# Side-chain swaps in a nanobody against ribosomal protein S24e

The site on 30S ribosomal protein S24e from Nitrososphaerota posed a mixed chemical problem. A binder had to accommodate nonpolar proline and phenylalanine side chains in loops, the polar backbone of a strand, and positively charged arginines on helices.

Target sequence: MEFIETNQTYNKLLKRHELHALIEFEQSPPTRKEMAQAIASRFNVPENHVVILKMECLFGSRRMRVHSHIYDNADDMRRFERGYILKRNELVQ

Starting nanobody (VHH) sequence: QVQLVESGGGLVQAGGSLRLSCAASGFDILKVMMAWYRQAPGKEREWVAAIKGPRGDTKYADSVKGRFTISRDNAKNTVYLQMNSLKPEDTAVYYCYVSDDDQYWGQGTQVTVSA

The two are predicted to dock like this:
């Protein structure tokens, strides 16, 4: 998997980075877990601080747009992120 | 709740045909891109065909172009893969795939093409 484009801004109010990435995959789309692991590795952060909001394959290509939040700490993540998003990412019960 | 359920796989002789179905629930297939992938034994999952949007734009992998047709029935919220002129190398588990806010895979349906 390669990161083709990344656009990252920091939200001081919510204590998180807001990432929009375009990635290219080899054969099949990455799983949500694989994507979170790749972001964690790419930005040198703990995997459990990475929240995937959206994963959208682009038509006719091996590319995917990803929208992610990367929190400074897990407590702020649990405070500010919507519960269903946390559950989808397996970051809460 | 998003669900994808594939059906229609089976054993077929080379040169034969099969139609796979992917019944979708929890979302409107007209509003997303949907695709078929396949995975042969010992190989990585590979893209086969995709259909997108209200116009129903389609695209195919080179290995299946002219033999396979992706289509859909909007009333049944179902996507199809018509597979004609089947070859032994088409033997694989075929998966239905959707991505929108998240991504979802079906359980897969086995297609086996005998010589």

All structures, and every verdict on binding, were computed rather than measured. Numbering ran sequentially along each chain and followed no antibody scheme. A script chose the swaps and applied them to the best design so far, the incumbent.

(1) The swap p.Asp101Leu replaced a CDR3 aspartate whose backbone hydrogen-bonded to that of target Met55. Predicted binding was down against the incumbent. The leucine only grazed target Leu53, Lys54, Met55 and Arg88, and the backbone bond was gone. A nonpolar side chain probably sat poorly among these basic residues.

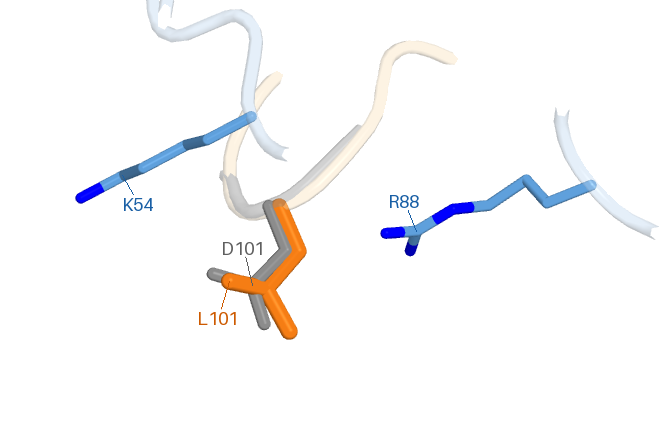
The p.Asp101Leu swap with target Lys54 and Arg88; close-ups show old side chains in gray, new ones in orange and target residues in blue. Each close-up shows one of several predicted models, with close polar atoms joined by dashes; the text counts only contacts that most of the models share.

(2) In p.Ser99Arg/p.Gln103Tyr, both in CDR3, the serine had rested against target Cys57 and hydrogen-bonded to its backbone, while the glutamine had bonded to the backbone of target Pro30. The pair was predicted to be strongly affinity-reducing. No reliable binding geometry emerged. Added bulk may have crowded the interface, although neither swap could be blamed individually.

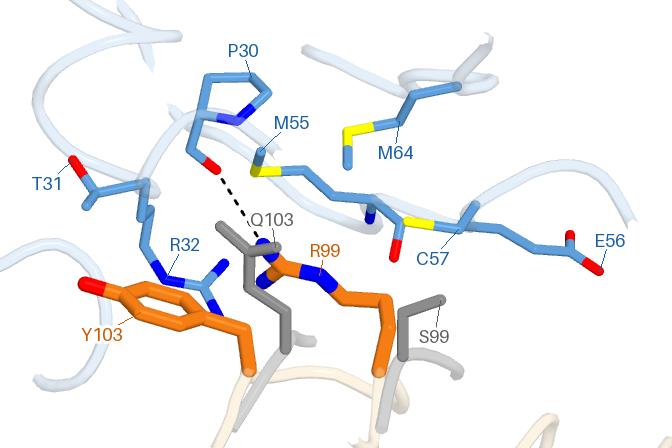
The p.Ser99Arg/p.Gln103Tyr swaps with target Pro30, Thr31, Arg32, Met55, Glu56, Cys57 and Met64.

(3) The design p.Asp57Glu/p.Asp101Glu lengthened a CDR2 acid lying against target Phe59 and the CDR3 acid bonded to target Met55. Binding was modelled, and the result was parity with the incumbent, which stayed. Both contacts survived, and binder Glu101 added a salt bridge to target Arg88. An acid thus seemed to suit that position better than leucine.

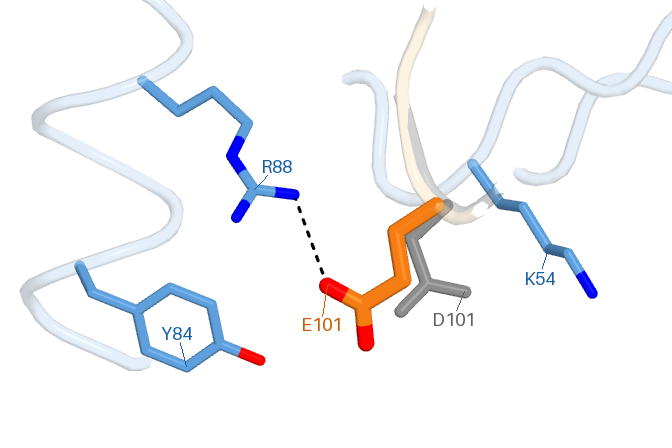
The p.Asp101Glu swap with target Lys54, Tyr84 and Arg88.

(4) In CDR2, p.Arg55Gly/p.Asp57Glu replaced an arginine without lasting target contact and the aspartate against target Phe59. Predicted binding was up, and this design became the incumbent. Binder Gly55 formed no stable contact and Glu57 still met the target's ring, so the contacts neither explained the gain nor assigned it to one swap.

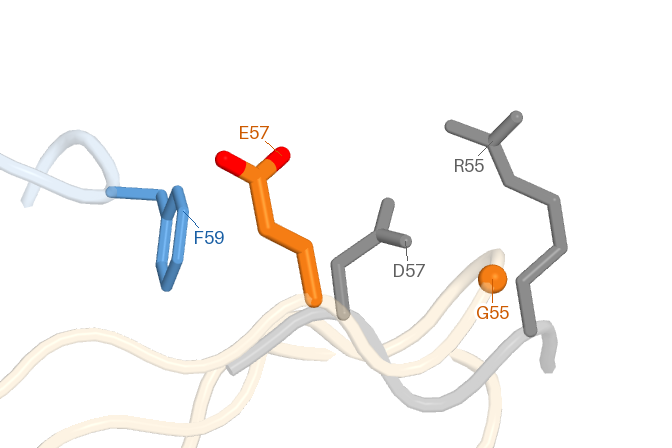
The p.Arg55Gly/p.Asp57Glu swaps with target Phe59.

(5) The swap p.Gln103His changed the glutamine bonded to the backbone of target Pro30. It was computed to be affinity-reducing. The histidine kept that bond and pressed against target Thr31 and Met55, while binder Ser99 gained contacts with target Met55 and Cys57. Despite the extra contacts, a rigid ring may have fitted less well than an amide.

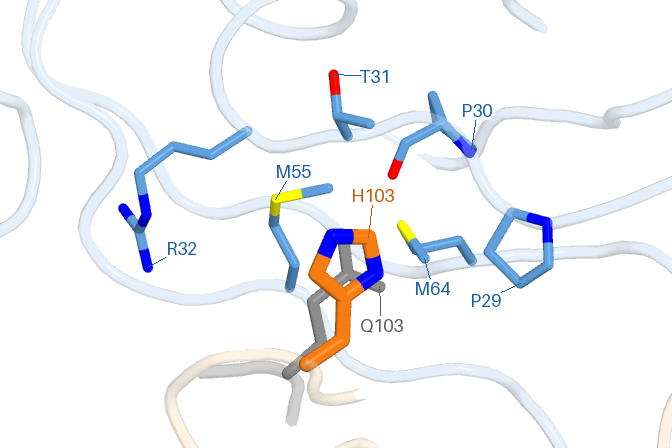
The p.Gln103His swap with target Pro29, Pro30, Thr31, Arg32, Met55 and Met64.

(6) The swap p.Tyr97Arg replaced the CDR3 ring lying against target Pro29 and Cys57. Modelled binding showed a large loss relative to the incumbent. The nanobody could not be placed with confidence, plausibly because a flexible, charged side chain matched this nonpolar patch poorly.

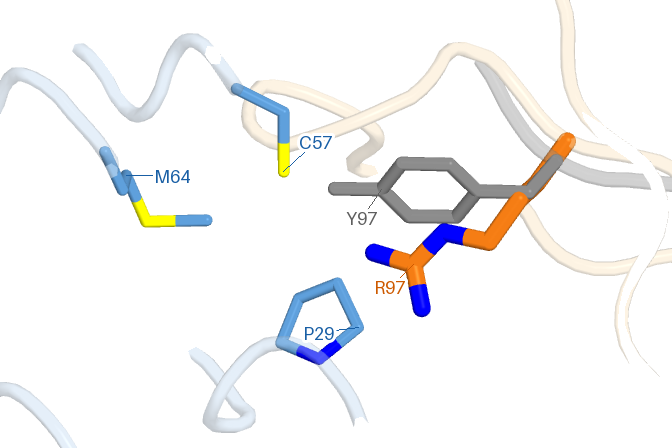
The p.Tyr97Arg swap, overlaid on the earlier design's pose, with target Pro29, Cys57 and Met64.

(7) In p.Asp100Thr, the original CDR3 residue had only brushed target Lys54, Met55 and Glu56. Predicted binding was flat, and the incumbent stayed. Threonine was equally peripheral. Binder Asp101 gained a salt bridge to target Arg88 but lost its backbone bond to target Met55, changes that may have cancelled.

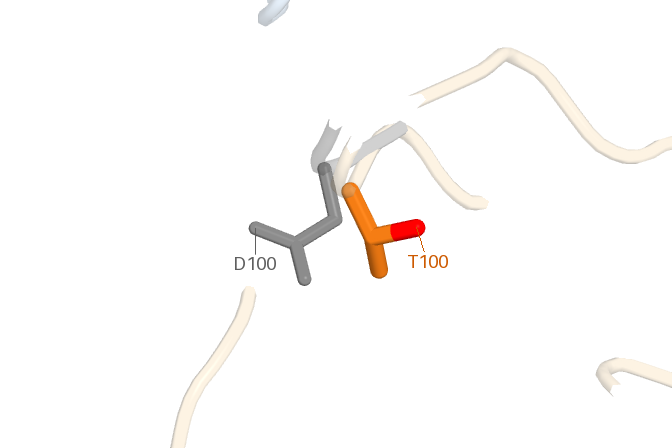
The p.Asp100Thr swap, with no target residue near enough to draw.

(8) The swap p.Asp100Phe replaced the same aspartate at the fringe of the target strand. It was predicted to be affinity-enhancing and was carried forward. The ring itself only skimmed the strand. However, binder Asp101 gained the salt bridge to target Arg88 without losing its backbone bond, and binder Gln103 settled against target Met55 and Met64. The benefit was probably indirect, arising from the shape of CDR3.

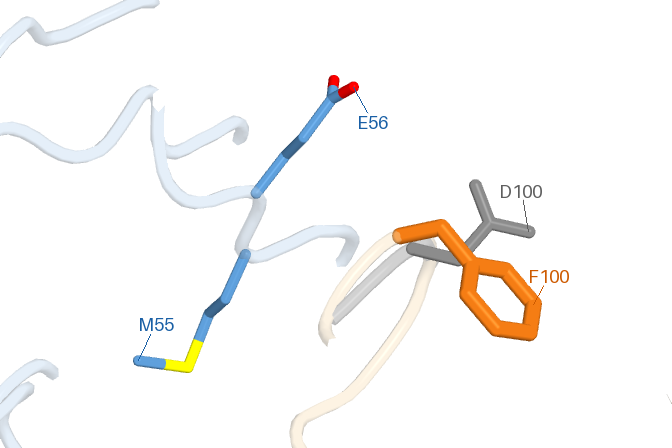
The p.Asp100Phe swap with target Met55 and Glu56.

(9) The swap p.Ile51Val shortened a CDR2 residue in marginal contact with target Phe59. The computed result for binding was parity with the incumbent, which was retained. Valine made the same faint contact, suggesting that the missing carbon had contributed little.

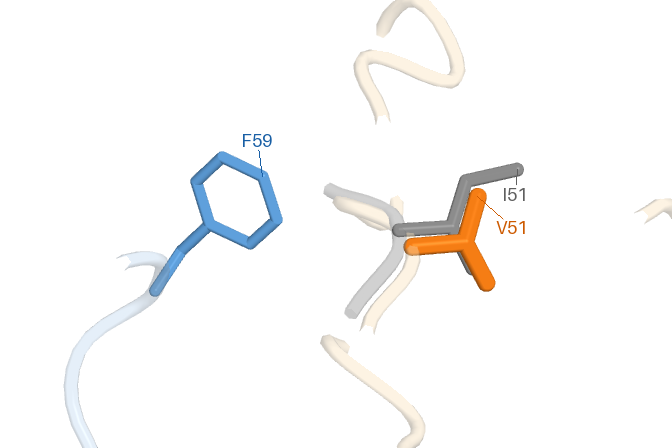
The p.Ile51Val swap with target Phe59.

(10) In p.Tyr97Ile, a branched aliphatic residue replaced the tyrosine against target Pro29 and Cys57. Predicted binding was sharply down against the incumbent. Isoleucine scarcely reached target Pro29, and binder Gln103 lost target Met64, although binder Ser99 gained hydrogen bonds to the target strand. Nonpolar character apparently could not substitute for the ring's reach and flat face.

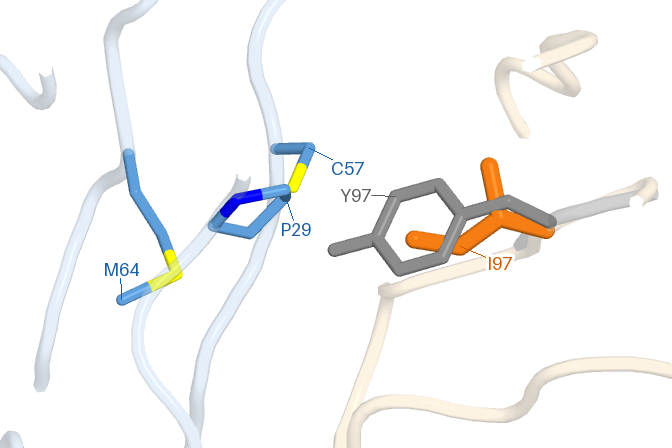
The p.Tyr97Ile swap with target Pro29, Cys57 and Met64.

(11) The design p.Ala50Gln/p.Lys59Leu altered two CDR2 residues against target Phe59, the lysine also touching target Gly60. It was predicted to be affinity-neutral and was not kept. Those contacts persisted, and binder Gln50 hydrogen-bonded to the backbone of target Gly60. Binder Glu44 lost target Gln27, and binder Ser99 moved its hydrogen bond from target Cys57 to Met55 while leaning on the cysteine. Gains and losses may have balanced.

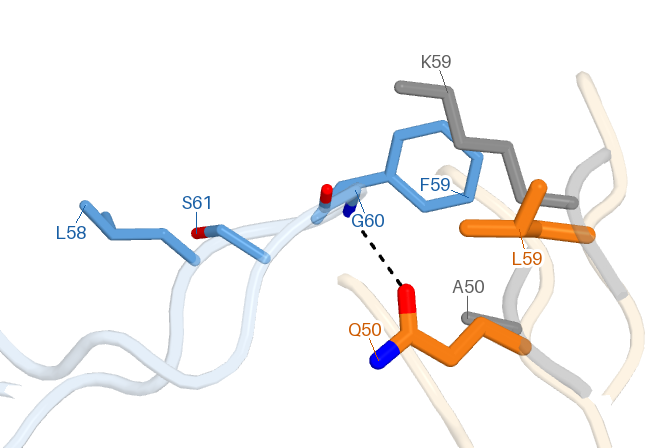
The p.Ala50Gln/p.Lys59Leu swaps with target Leu58, Phe59, Gly60 and Ser61.

(12) The swap p.Gln103Asn shortened the amide that bonded to the backbone of target Pro30 and touched target Met55 and Met64. Modelled binding showed a gain, making this design the incumbent. Asparagine kept only the hydrogen bond. Binder Ser99 now bonded to the backbone of target Met55 and paired backbone to backbone with target Cys57, replacing its earlier bond there. The backbone of binder Asp101 also bonded to target Arg32. The shorter side chain may have let CDR3 sit more snugly, consistent with histidine's poorer showing.

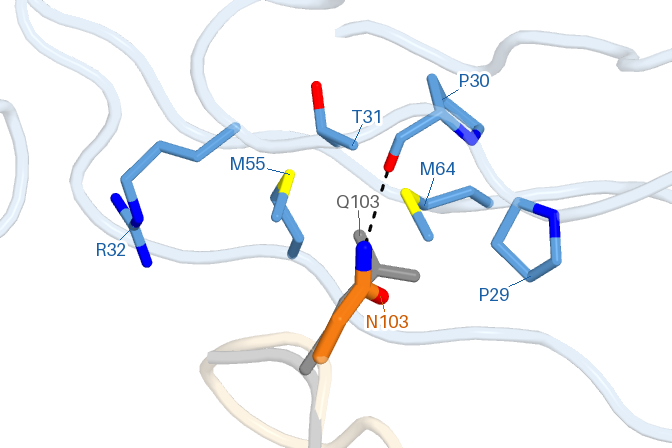
The p.Gln103Asn swap with target Pro29, Pro30, Thr31, Arg32, Met55 and Met64.

(13) In p.Lys52Tyr/p.Phe100Tyr, the CDR2 lysine had lain against target Phe59, and the phenylalanine had skimmed target Lys54, Met55 and Glu56. The pair was computed to be strongly affinity-reducing. Both tyrosines made the same contacts as their predecessors, leaving the loss unexplained and the responsible swap unknown.

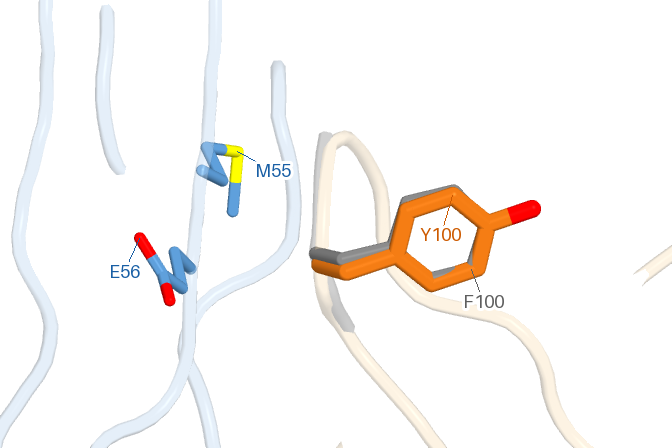
The p.Phe100Tyr swap with target Met55 and Glu56.

(14) The swap p.Tyr97Gly removed the side chain contacting target Pro29 and Cys57. The result was a large predicted loss of binding relative to the incumbent. No dependable complex was obtained, which, as with arginine and isoleucine, suggested that the tyrosine anchored the interface.

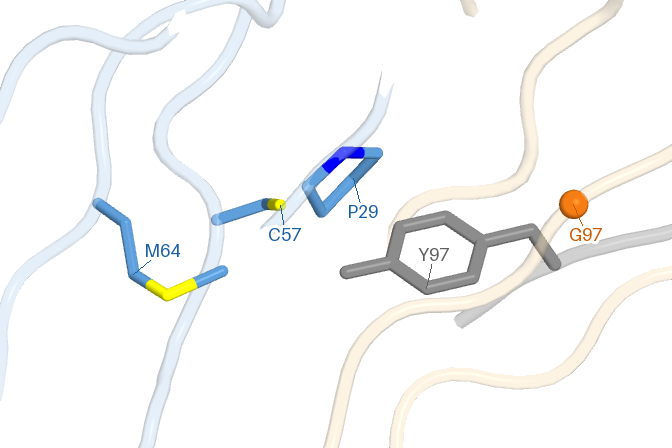
The p.Tyr97Gly swap with target Pro29, Cys57 and Met64.

(15) The design p.Leu30Glu/p.Lys52Asn changed a CDR1 leucine without persistent target contact and the lysine against target Phe59. Predicted binding was flat, and neither swap was kept. Binder Glu30 likewise found no regular partner, while Asn52 maintained the ring contact, which probably accounted for the tolerance.

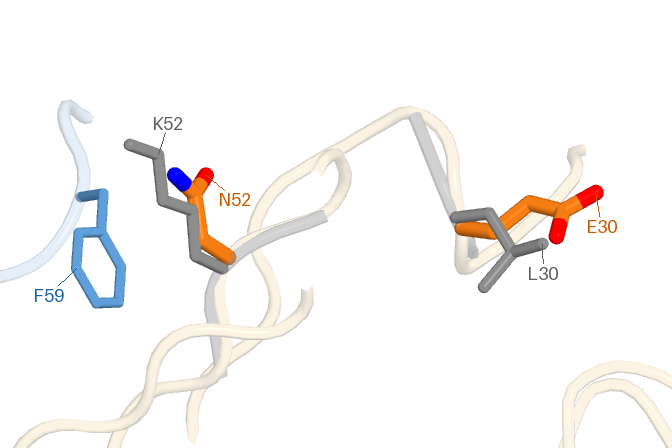
The p.Leu30Glu/p.Lys52Asn swaps with target Phe59.

(16) On its own, p.Lys52Asn again replaced the lysine against target Phe59. It was predicted to be affinity-neutral, and the incumbent stayed. Asparagine preserved the contact, implying that a positive charge was unnecessary there.

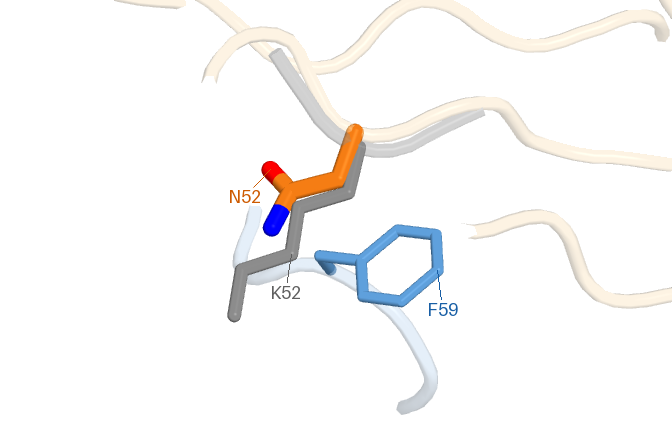
The p.Lys52Asn swap with target Phe59.

(17) The swap p.Met34Leu changed a CDR1 residue that did not steadily engage the target. Computed binding was at parity with the incumbent, which was retained. Leucine made no stable contact either, and presumably filled a similar role within the nanobody.

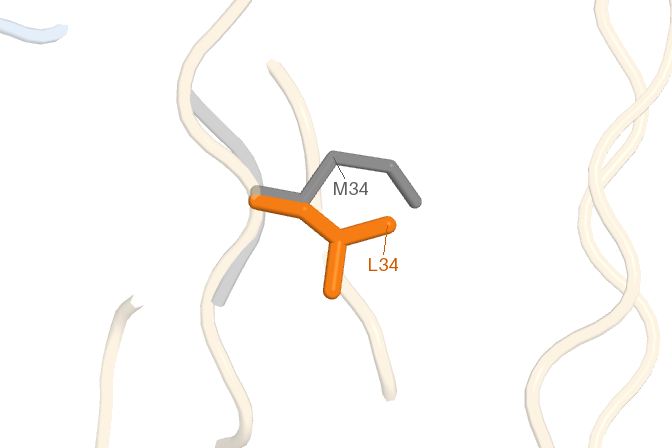
The p.Met34Leu swap, with no target residue near enough to draw.

Design 12 was the best overall, carrying p.Arg55Gly/p.Asp57Glu/p.Asp100Phe/p.Gln103Asn. It was predicted to bind far better than the starting nanobody, with a confidently modelled interface.

Final sequence: QVQLVESGGGLVQAGGSLRLSCAASGFDILKVMMAWYRQAPGKEREWVAAIKGPGGETKYADSVKGRFTISRDNAKNTVYLQMNSLKPEDTAVYYCYVSFDDNYWGQGTQVTVSA

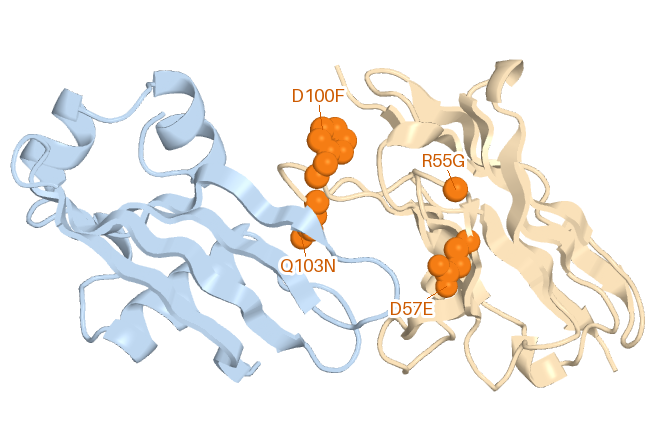
The whole final complex, with the target in pale blue, the binder in pale orange and side chains that differ from the start as orange spheres.

The predictions favored an interface built around CDR3. Binder Tyr97 supplied an aromatic face for target Pro29 and Cys57, with framework Tyr37 and Trp105 also meeting the proline. Small polar residues, binder Ser99 and Asn103, hydrogen-bonded to the target backbone. Acids at binder positions 101 and 102 engaged target Arg32 and Arg88 while their backbones paired with target Met55. Phenylalanine was preferred at binder position 100, apparently for its effect on its neighbors. Binder Met33, Ala50, Lys52, Glu57 and Lys59 surrounded target Phe59 in a region that tolerated several swaps.

The predictions disfavored replacing binder Tyr97, placing leucine at position 101 or histidine at 103, and introducing the pairs p.Ser99Arg/p.Gln103Tyr or p.Lys52Tyr/p.Phe100Tyr. Additional contacts alone did not reliably improve predicted binding.